# Side-chain substitutions in a minibinder for phosphopantetheine adenylyltransferase

The surface this binder covers on phosphopantetheine adenylyltransferase from Nocardioides sp. has a helical face bearing tyrosine and methionines, a stretch of exposed backbone, and polar loops around the rim. The binder, 88 residues long, meets it mostly with strands. Every structure and outcome here comes from computation, and none has been measured in an experiment.

Target sequence: MTRAVCPGSFDPVTNGHLDIVRRAAAIFDELVVATGTNVSKSRLFDPEERLEMLREVCADLPNVTVMGFTGLIVDFCRDIDAQAIVKGLRGGNDYEYELPMAQMNAHLTGVETVFLTTHASWGYVSSSLVKEVASLGGDVSALVPPAVHGRLQARLAAG

Starting binder: MEEFFEKLGKKIEDIEAYKVKYGDDRTSYVFKFKDDTDYLLLGLEDEDGDIFLYMRVRITPETKEEVLSEFGIDSDKMIPIDIKELLN

This is the structural model for those sequences.
């Protein structure tokens, strides 16, 4: 039985995130999509909203569970008996940024990090880009799942 | 994050926080504890500004720089920050 964790803010989840989740779910026996509940200075969606969106867009994936967590990611992995962290890579800067932590996580805890390359179709997509373009009135419907697009439109209209 | 530090028995006033920027996109964070100098807590910022806390790392005054270097963190580039800026 192999279990992996796919962590992220998912504020909101994008088609790029979902692509990685679907591909990881095909590789591991179980996948936990985990949104951190450590709050930074500015969020578009609160943690419960992010969990709801993730559950909706992952509903057709029977081996995916959505969870929130706080604290150390490696402790979360141990608490749920996960052997790997899955990260998507959009470019070389992502790899150089993540590599030292991945190496030391494996050395100190035994939790491996698995990198999946982002499909070229989604290489430019990020939650930050989606939020920026949508806030300026741009059409992001092709970049996010339909359920997410509806929530994004509603949040921006409510202001 | 406040709740996490409380569970560790740490008061916010006893936490020294630092940031280290990597190019334009990403920030690492280092947390030192005034009442427990044997450890650093390391975190990475994601694209949306959430800080994922990765691990506690044991240090000594003699090993601190070598340990940080193994995580790709240049101690000379660590910028002190007010931890309250992270705790909305």
């Amino acid at each position: 039985m192999t279990r992996a964790v796919c962590p992220g803010s998912f504020d909101p989840v994008t088609n790029g995130h979902l692509d990685i989740v679907r591909r990881a779910a095909a590789i591991f026996d179980e996948l936990v999509v985990a949104t951190g509940t450590n709050v930074s200075k500015s969020r578009l969606f609160d943690p419960e909203e992010r969990l709801e969106m993730l559950r909706e867009v992952c509903a057709d994936l029977p081996n995916v569970t959505v969870m929130g967590f706080t604290g150390l990611i490696v402790d979360f992995c141990r608490d749920i008996d996960a052997q790997a962290i899955v990260k998507g890579l959009r470019g070389g800067n992502d790899y150089e940024y993540e590599l030292p932590m991945a190496q030391m996580n494996a050395h100190l805890t035994g939790v491996e990090t698995v990198f999946l390359t982002t499909h070229a179709s989604w290489g430019y997509v990020s939650s930050s880009l989606v939020k920026e373009v949508a806030s300026l009135g741009g059409d992001v419907s092709a970049l996010v799942p339909p359920a997410v697009h509806g929530r994004l439109q509603a949040r921006l209209a409510a202001g | 994050m406040e709740e996490f530090f409380e569970k560790l028995g740490k008061k916010i006033e006893d936490i020294e926080a630092y940031k280290v920027k990597y190019g334009d996109d990403r920030t690492s964070y280092v947390f030192k504890f005034k009442d427990d100098t044997d450890y650093l807590l390391l975190g990475l910022e994601d694209e949306d500004g959430d800080i994922f806390l990765y691990m506690r790392v044991r240090i000594t005054p003699e090993t601190k720089e070598e340990v940080l270097s193994e995580f790709g963190i240049d101690s000379d580039k660590m910028i002190p920050i007010d931890i309250k800026e992270l705790l909305n």

Each variant is built on the best design so far, called the reference, and compared with it.

## Tyrosine in place of Phe4

With tyrosine in place of Phe4 in its first helix, the binder is predicted to bind far better. Both rings rest against the target's Gly71 and Leu72, and the added hydroxyl has no evident partner. Elsewhere, binder Ser28 and Asp48 gain hydrogen bonds to the target's Tyr97 and His17, while binder Met55 leaves target Met104. The benefit may come from a small change in how the binder sits. This variant becomes the reference.

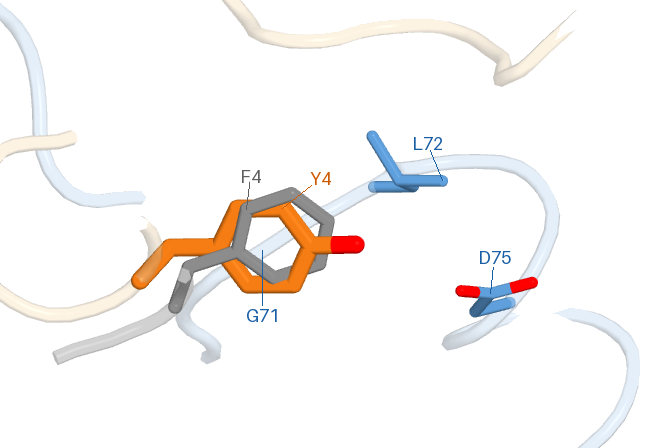
Tyrosine in place of Phe4 near the target's Gly71, Leu72 and Asp75, with the old side chain gray, the new one orange and target residues blue. Dashes in these pictures mark polar contacts in a single prediction; a bond that most other predictions lack is treated as absent in the text.

## Glutamate in place of Tyr54

Glutamate in place of Tyr54, on the binder's fourth strand, is predicted to weaken binding. The tyrosine packs against the target's Ile73, Val74, Met101 and Asn105, pairs its backbone with Val74, and hydrogen bonds to Met101 and Asn105. Glutamate keeps only the Met101 packing and adds a salt bridge to target Lys87. That seems poor compensation for putting a charge in largely nonpolar surroundings.

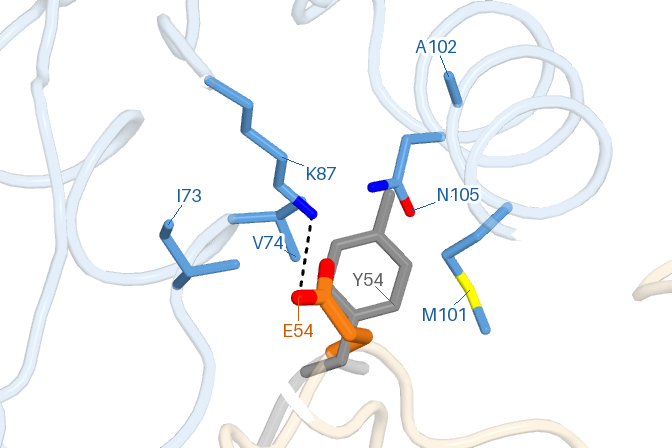
Glutamate in place of Tyr54 among the target's Ile73, Val74, Lys87, Met101 and Asn105.

## Valine in place of Gly72

Valine in place of the binder's Gly72 is expected to reduce affinity sharply. This loop glycine only grazes target Pro100, and valine finds no lasting partner. Its binder neighbours suffer too: Phe71 loses the target's Leu108, and Ile73 loses Met101. Glycine allows backbone angles that a branched residue resists, so valine may distort the loop.

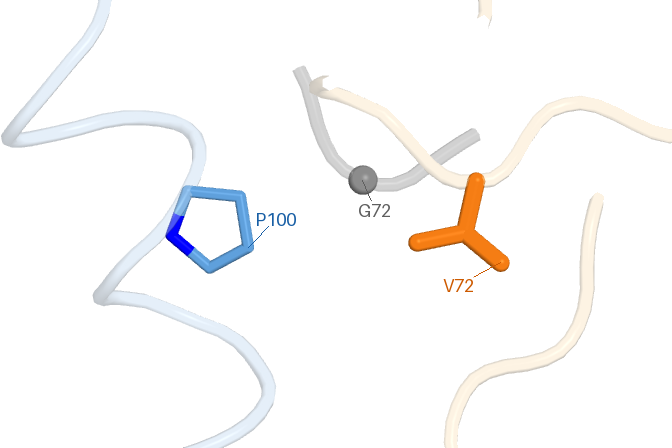
Valine in place of Gly72 beside the target's Pro100.

## Leucine in place of Ile73

The variant with leucine in place of the binder's Ile73 is predicted to bind worse. Isoleucine packs against target Met101 from the same loop, whereas leucine hardly reaches it. The two side chains are equal in size, which suggests that the position of the branch matters.

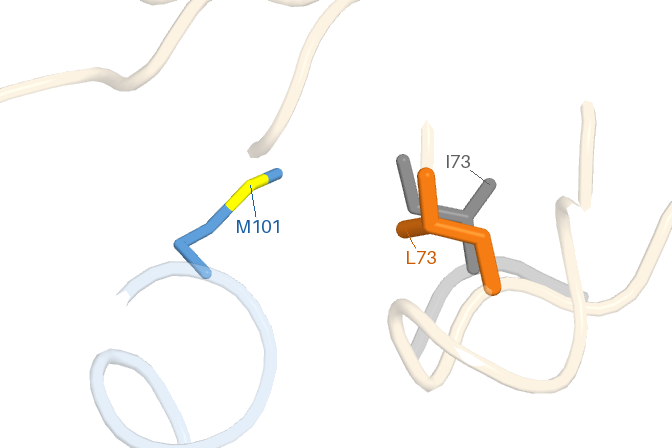
Leucine in place of Ile73 next to the target's Met101.

## Tyrosine in place of Asn88

At the binder's last position, tyrosine in place of Asn88 is predicted to weaken binding. Asparagine brushes the target's Ser40 and Lys41, while tyrosine holds no steady contact. Binder Ser28 also loses its hydrogen bond to target Tyr97, but these changes offer no clear explanation.

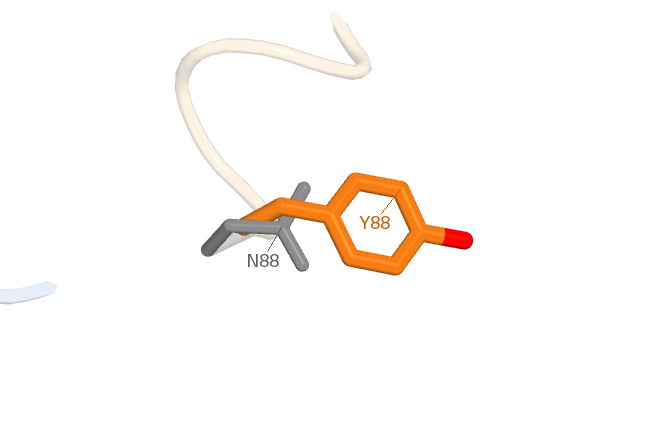
Tyrosine in place of Asn88, with the old binder laid onto the new pose and no target residue close enough to draw.

## Alanine in place of Leu44

A large drop in affinity is expected with alanine in place of Leu44, on the binder's third strand. Alanine still touches the target's Tyr97 and Met101, as leucine does, but offers much less nonpolar surface. The neighbouring strand also loosens: binder Phe52 leaves target Ile73, and binder Tyr54 loses its backbone bond to Val74. Leucine's bulk probably helps seat the whole sheet.

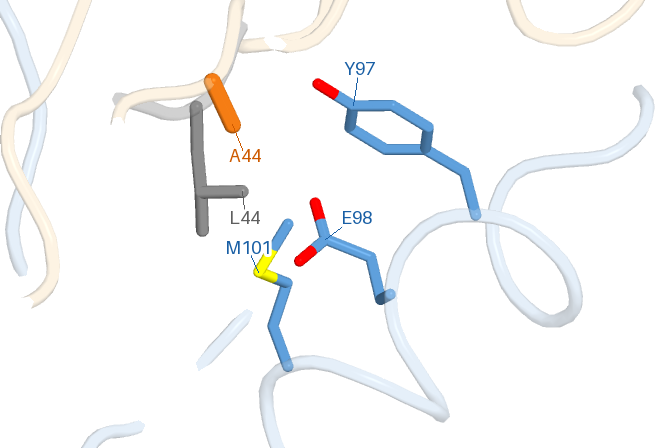
Alanine in place of Leu44, facing the target's Tyr97, Glu98 and Met101.

## Phenylalanine in place of Glu45, histidine in place of Phe52

Combining phenylalanine in place of Glu45 with histidine in place of Phe52 is predicted to weaken binding greatly. In the reference, the backbone of binder Glu45 hydrogen bonds to target Tyr97, and binder Phe52 nestles among Gly8, Ser9, Gly36, Phe69 and Ile73. The variant cannot be placed reliably on the target, so its contacts are unknown. A more polar ring may suit that pocket poorly, but either substitution could be responsible.

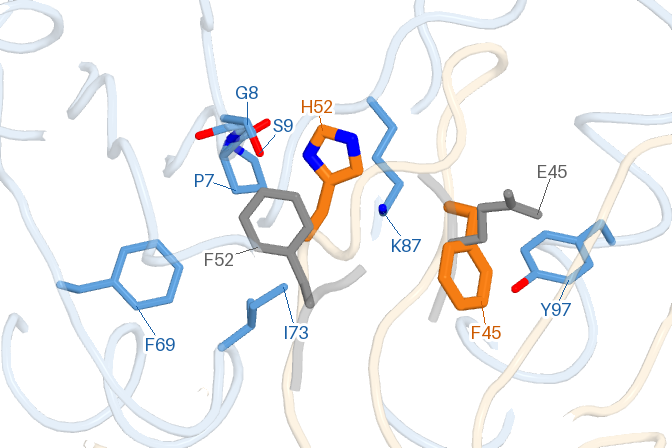
Histidine in place of Phe52 and phenylalanine in place of Glu45, laid onto the earlier design's pose near the target's Gly8, Ser9, Phe69, Ile73 and Tyr97.

## Glycine in place of Asp48

The binder is predicted to bind worse with glycine in place of Asp48. This loop aspartate hydrogen bonds to the target's His17 and the backbone of Ser127, and lies against Ser126 and Ser127. Glycine retains only a backbone bond to Ser128, although binder Glu47 picks up His17. A carboxylate is a good acceptor for such a donor-rich rim, and its removal plausibly accounts for the loss.

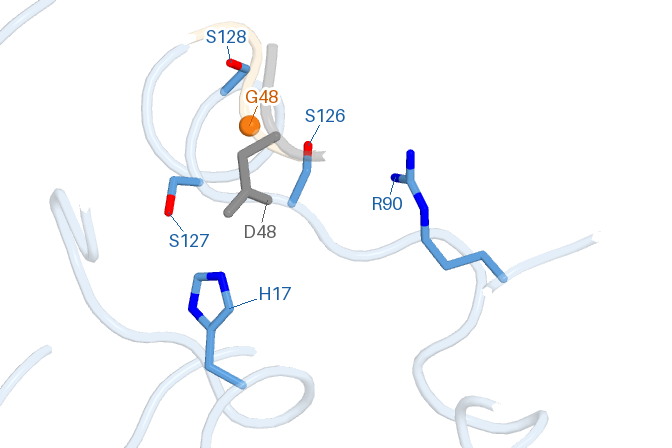
Glycine in place of Asp48 near the target's His17, Arg90, Ser126, Ser127 and Ser128.

## Tryptophan in place of Phe71, aspartate in place of Glu85

Together, tryptophan in place of Phe71 and aspartate in place of Glu85 are expected to reduce affinity. From the binder's second helix, Phe71 spans the target's Met101, Met104 and Leu108, but tryptophan contacts only Met104. Binder position 85 also loses its backbone hydrogen bond to target Lys41. The larger ring may fit badly, though the effects cannot be separated.

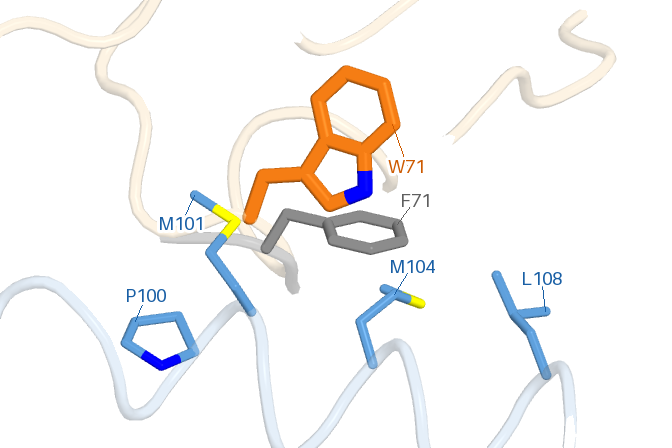
Tryptophan in place of Phe71 beside the target's Pro100, Met101, Met104 and Leu108.

## Valine in place of Leu40

Valine in place of Leu40, on the binder's third strand, is predicted to strengthen binding. Neither residue makes steady contact with the target. Binder Phe52 gains packing against target Asn38, and binder Met55 loses it against Asn105. Valine favors strands and might steady the sheet, but the contacts leave the cause open. This variant, carrying Tyr4 and Val40, is now the reference.

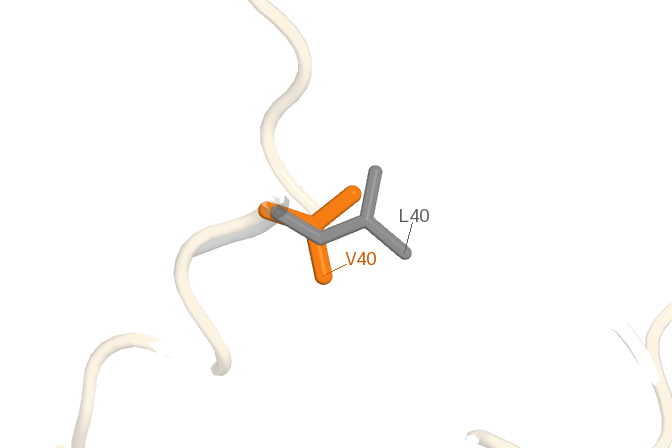
Valine in place of Leu40, with no target residue close enough to draw.

## Leucine in place of Phe71

Leucine in place of the binder's Phe71 is predicted to bind worse. It keeps the target's Met101 and Met104 but misses Leu108. Binder Met55 shifts from Leu108 toward those methionines, and binder Ile73 loses Met101. Since tryptophan also misses Leu108, phenylalanine's particular shape appears to match this nonpolar patch.

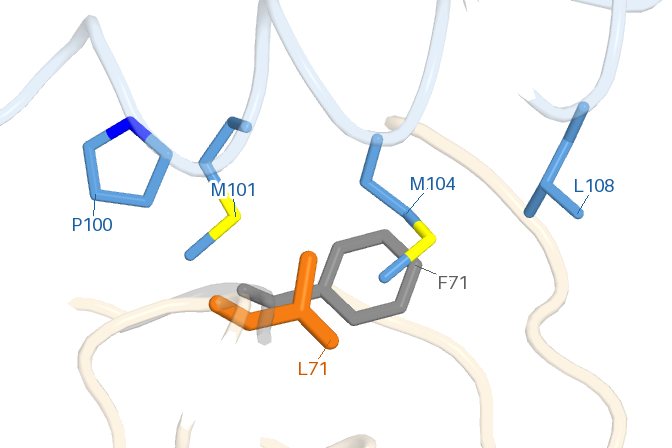
Leucine in place of Phe71 opposite the target's Pro100, Met101, Met104 and Leu108.

## Threonine in place of Glu45, asparagine in place of Met55

Affinity is expected to rise with threonine in place of Glu45 and asparagine in place of Met55. Binder Thr45 keeps the backbone hydrogen bond to target Tyr97 and adds one through its side chain. Binder Asn55 stays against target Val74, trading methionine's Leu108 contact for a hydrogen bond to Asn105. Binder Tyr22 also bonds to target Glu96, while binder Tyr54 loses a backbone bond to Ile73.

Short polar side chains with partners in reach could explain the gain, but neither substitution can be credited alone. Both join the reference.

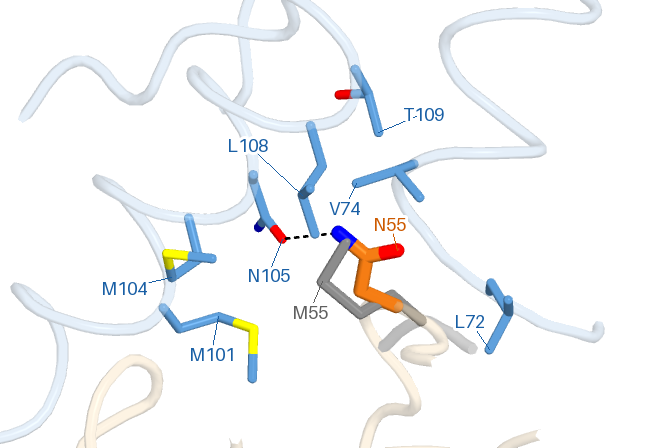
Asparagine in place of Met55 among the target's Val74, Met104, Asn105 and Leu108.

## Proline in place of Tyr54

Proline in place of the binder's Tyr54 is predicted to weaken binding severely. In this reference, tyrosine packs against the target's Ile73 and Met101, hydrogen bonds to Lys87 and pairs its backbone with Val74. Only the Met101 contact survives. Proline lacks a backbone NH and fits strands poorly, which probably compounds the loss of the ring also seen with glutamate.

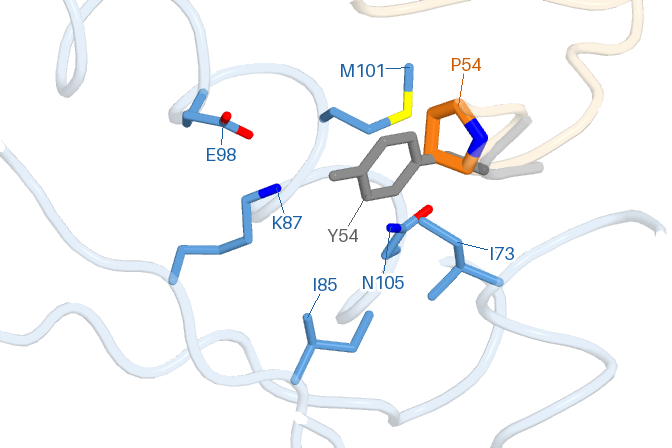
Proline in place of Tyr54 near the target's Ile73, Lys87, Met101 and Asn105.

## Arginine in place of Glu3, leucine in place of Phe71

The variant with arginine in place of Glu3 and leucine in place of Phe71 is predicted to bind worse. Binder Glu3 only skims the target's Thr37 and Thr70, and arginine finds no steady partner. Binder Leu71 holds Met104 but loses Met101 and Leu108. Leucine alone was already unfavorable, so it likely contributes, while arginine's effect is unknown.

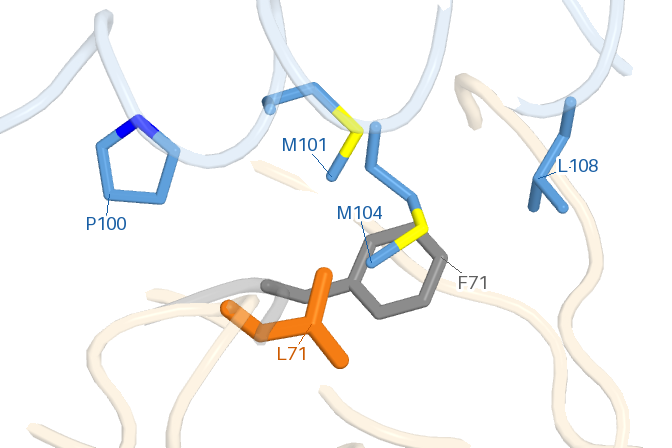
Leucine in place of Phe71 alongside the target's Pro100, Met101, Met104 and Leu108.

## Alanine in place of Asn55

Alanine in place of the binder's Asn55 is expected to reduce affinity by a wide margin. The Val74 packing and Asn105 hydrogen bond both vanish, leaving a glancing contact with target Leu72. Binder Tyr22 also loses its bond to target Glu96. Position 55 seems to need a side chain that reaches Val74, as both methionine and asparagine do.

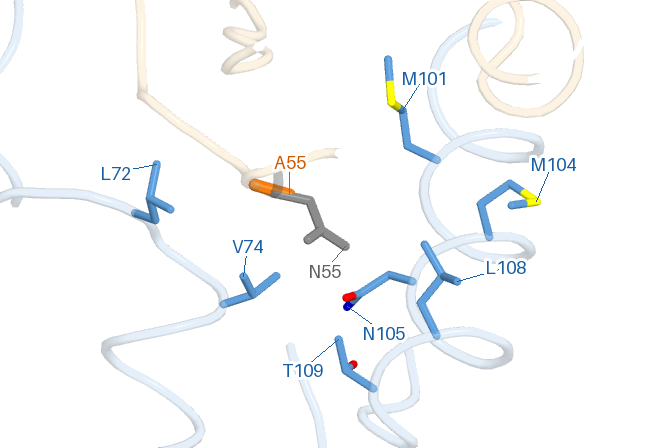
Alanine in place of Asn55 near the target's Leu72, Val74 and Asn105.

## The final design and what this target wants

The best design carries Tyr4, Val40, Thr45 and Asn55. It is predicted to bind far better than the starting binder, and its interface is modelled with confidence.

Final binder: MEEYFEKLGKKIEDIEAYKVKYGDDRTSYVFKFKDDTDYVLLGLTDEDGDIFLYNRVRITPETKEEVLSEFGIDSDKMIPIDIKELLN

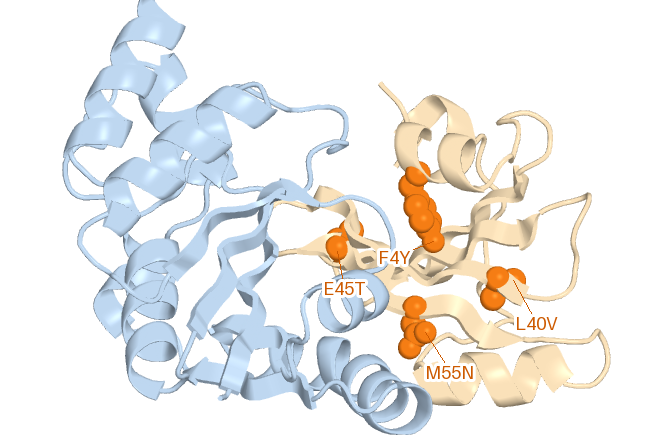
The final complex, with the target pale blue, the binder pale orange and side chains that differ from the start shown as orange spheres.

The predictions favor a binder strand whose Leu53 and Tyr54 pair with the backbone of the target's Ile73 and Val74, with binder Phe52 beside Phe69 and Tyr4 against Gly71 and Leu72. Along the target helix from Tyr97 to Leu108, they favor closely fitted nonpolar side chains: leucine at binder position 44, phenylalanine at 71 and isoleucine at 73, with glycine kept at 72. Valine is preferred to leucine at 40, away from the interface.

Around that core, the models favor short hydrogen-bonding residues: binder Asp48 at the target's Ser127 and Ser128, and the jointly introduced Thr45 and Asn55 at Tyr97 and Asn105. They disfavor trimming binder positions 44, 48 or 55, putting glutamate or proline at 54, and assuming that one hydrophobic shape can stand in for another.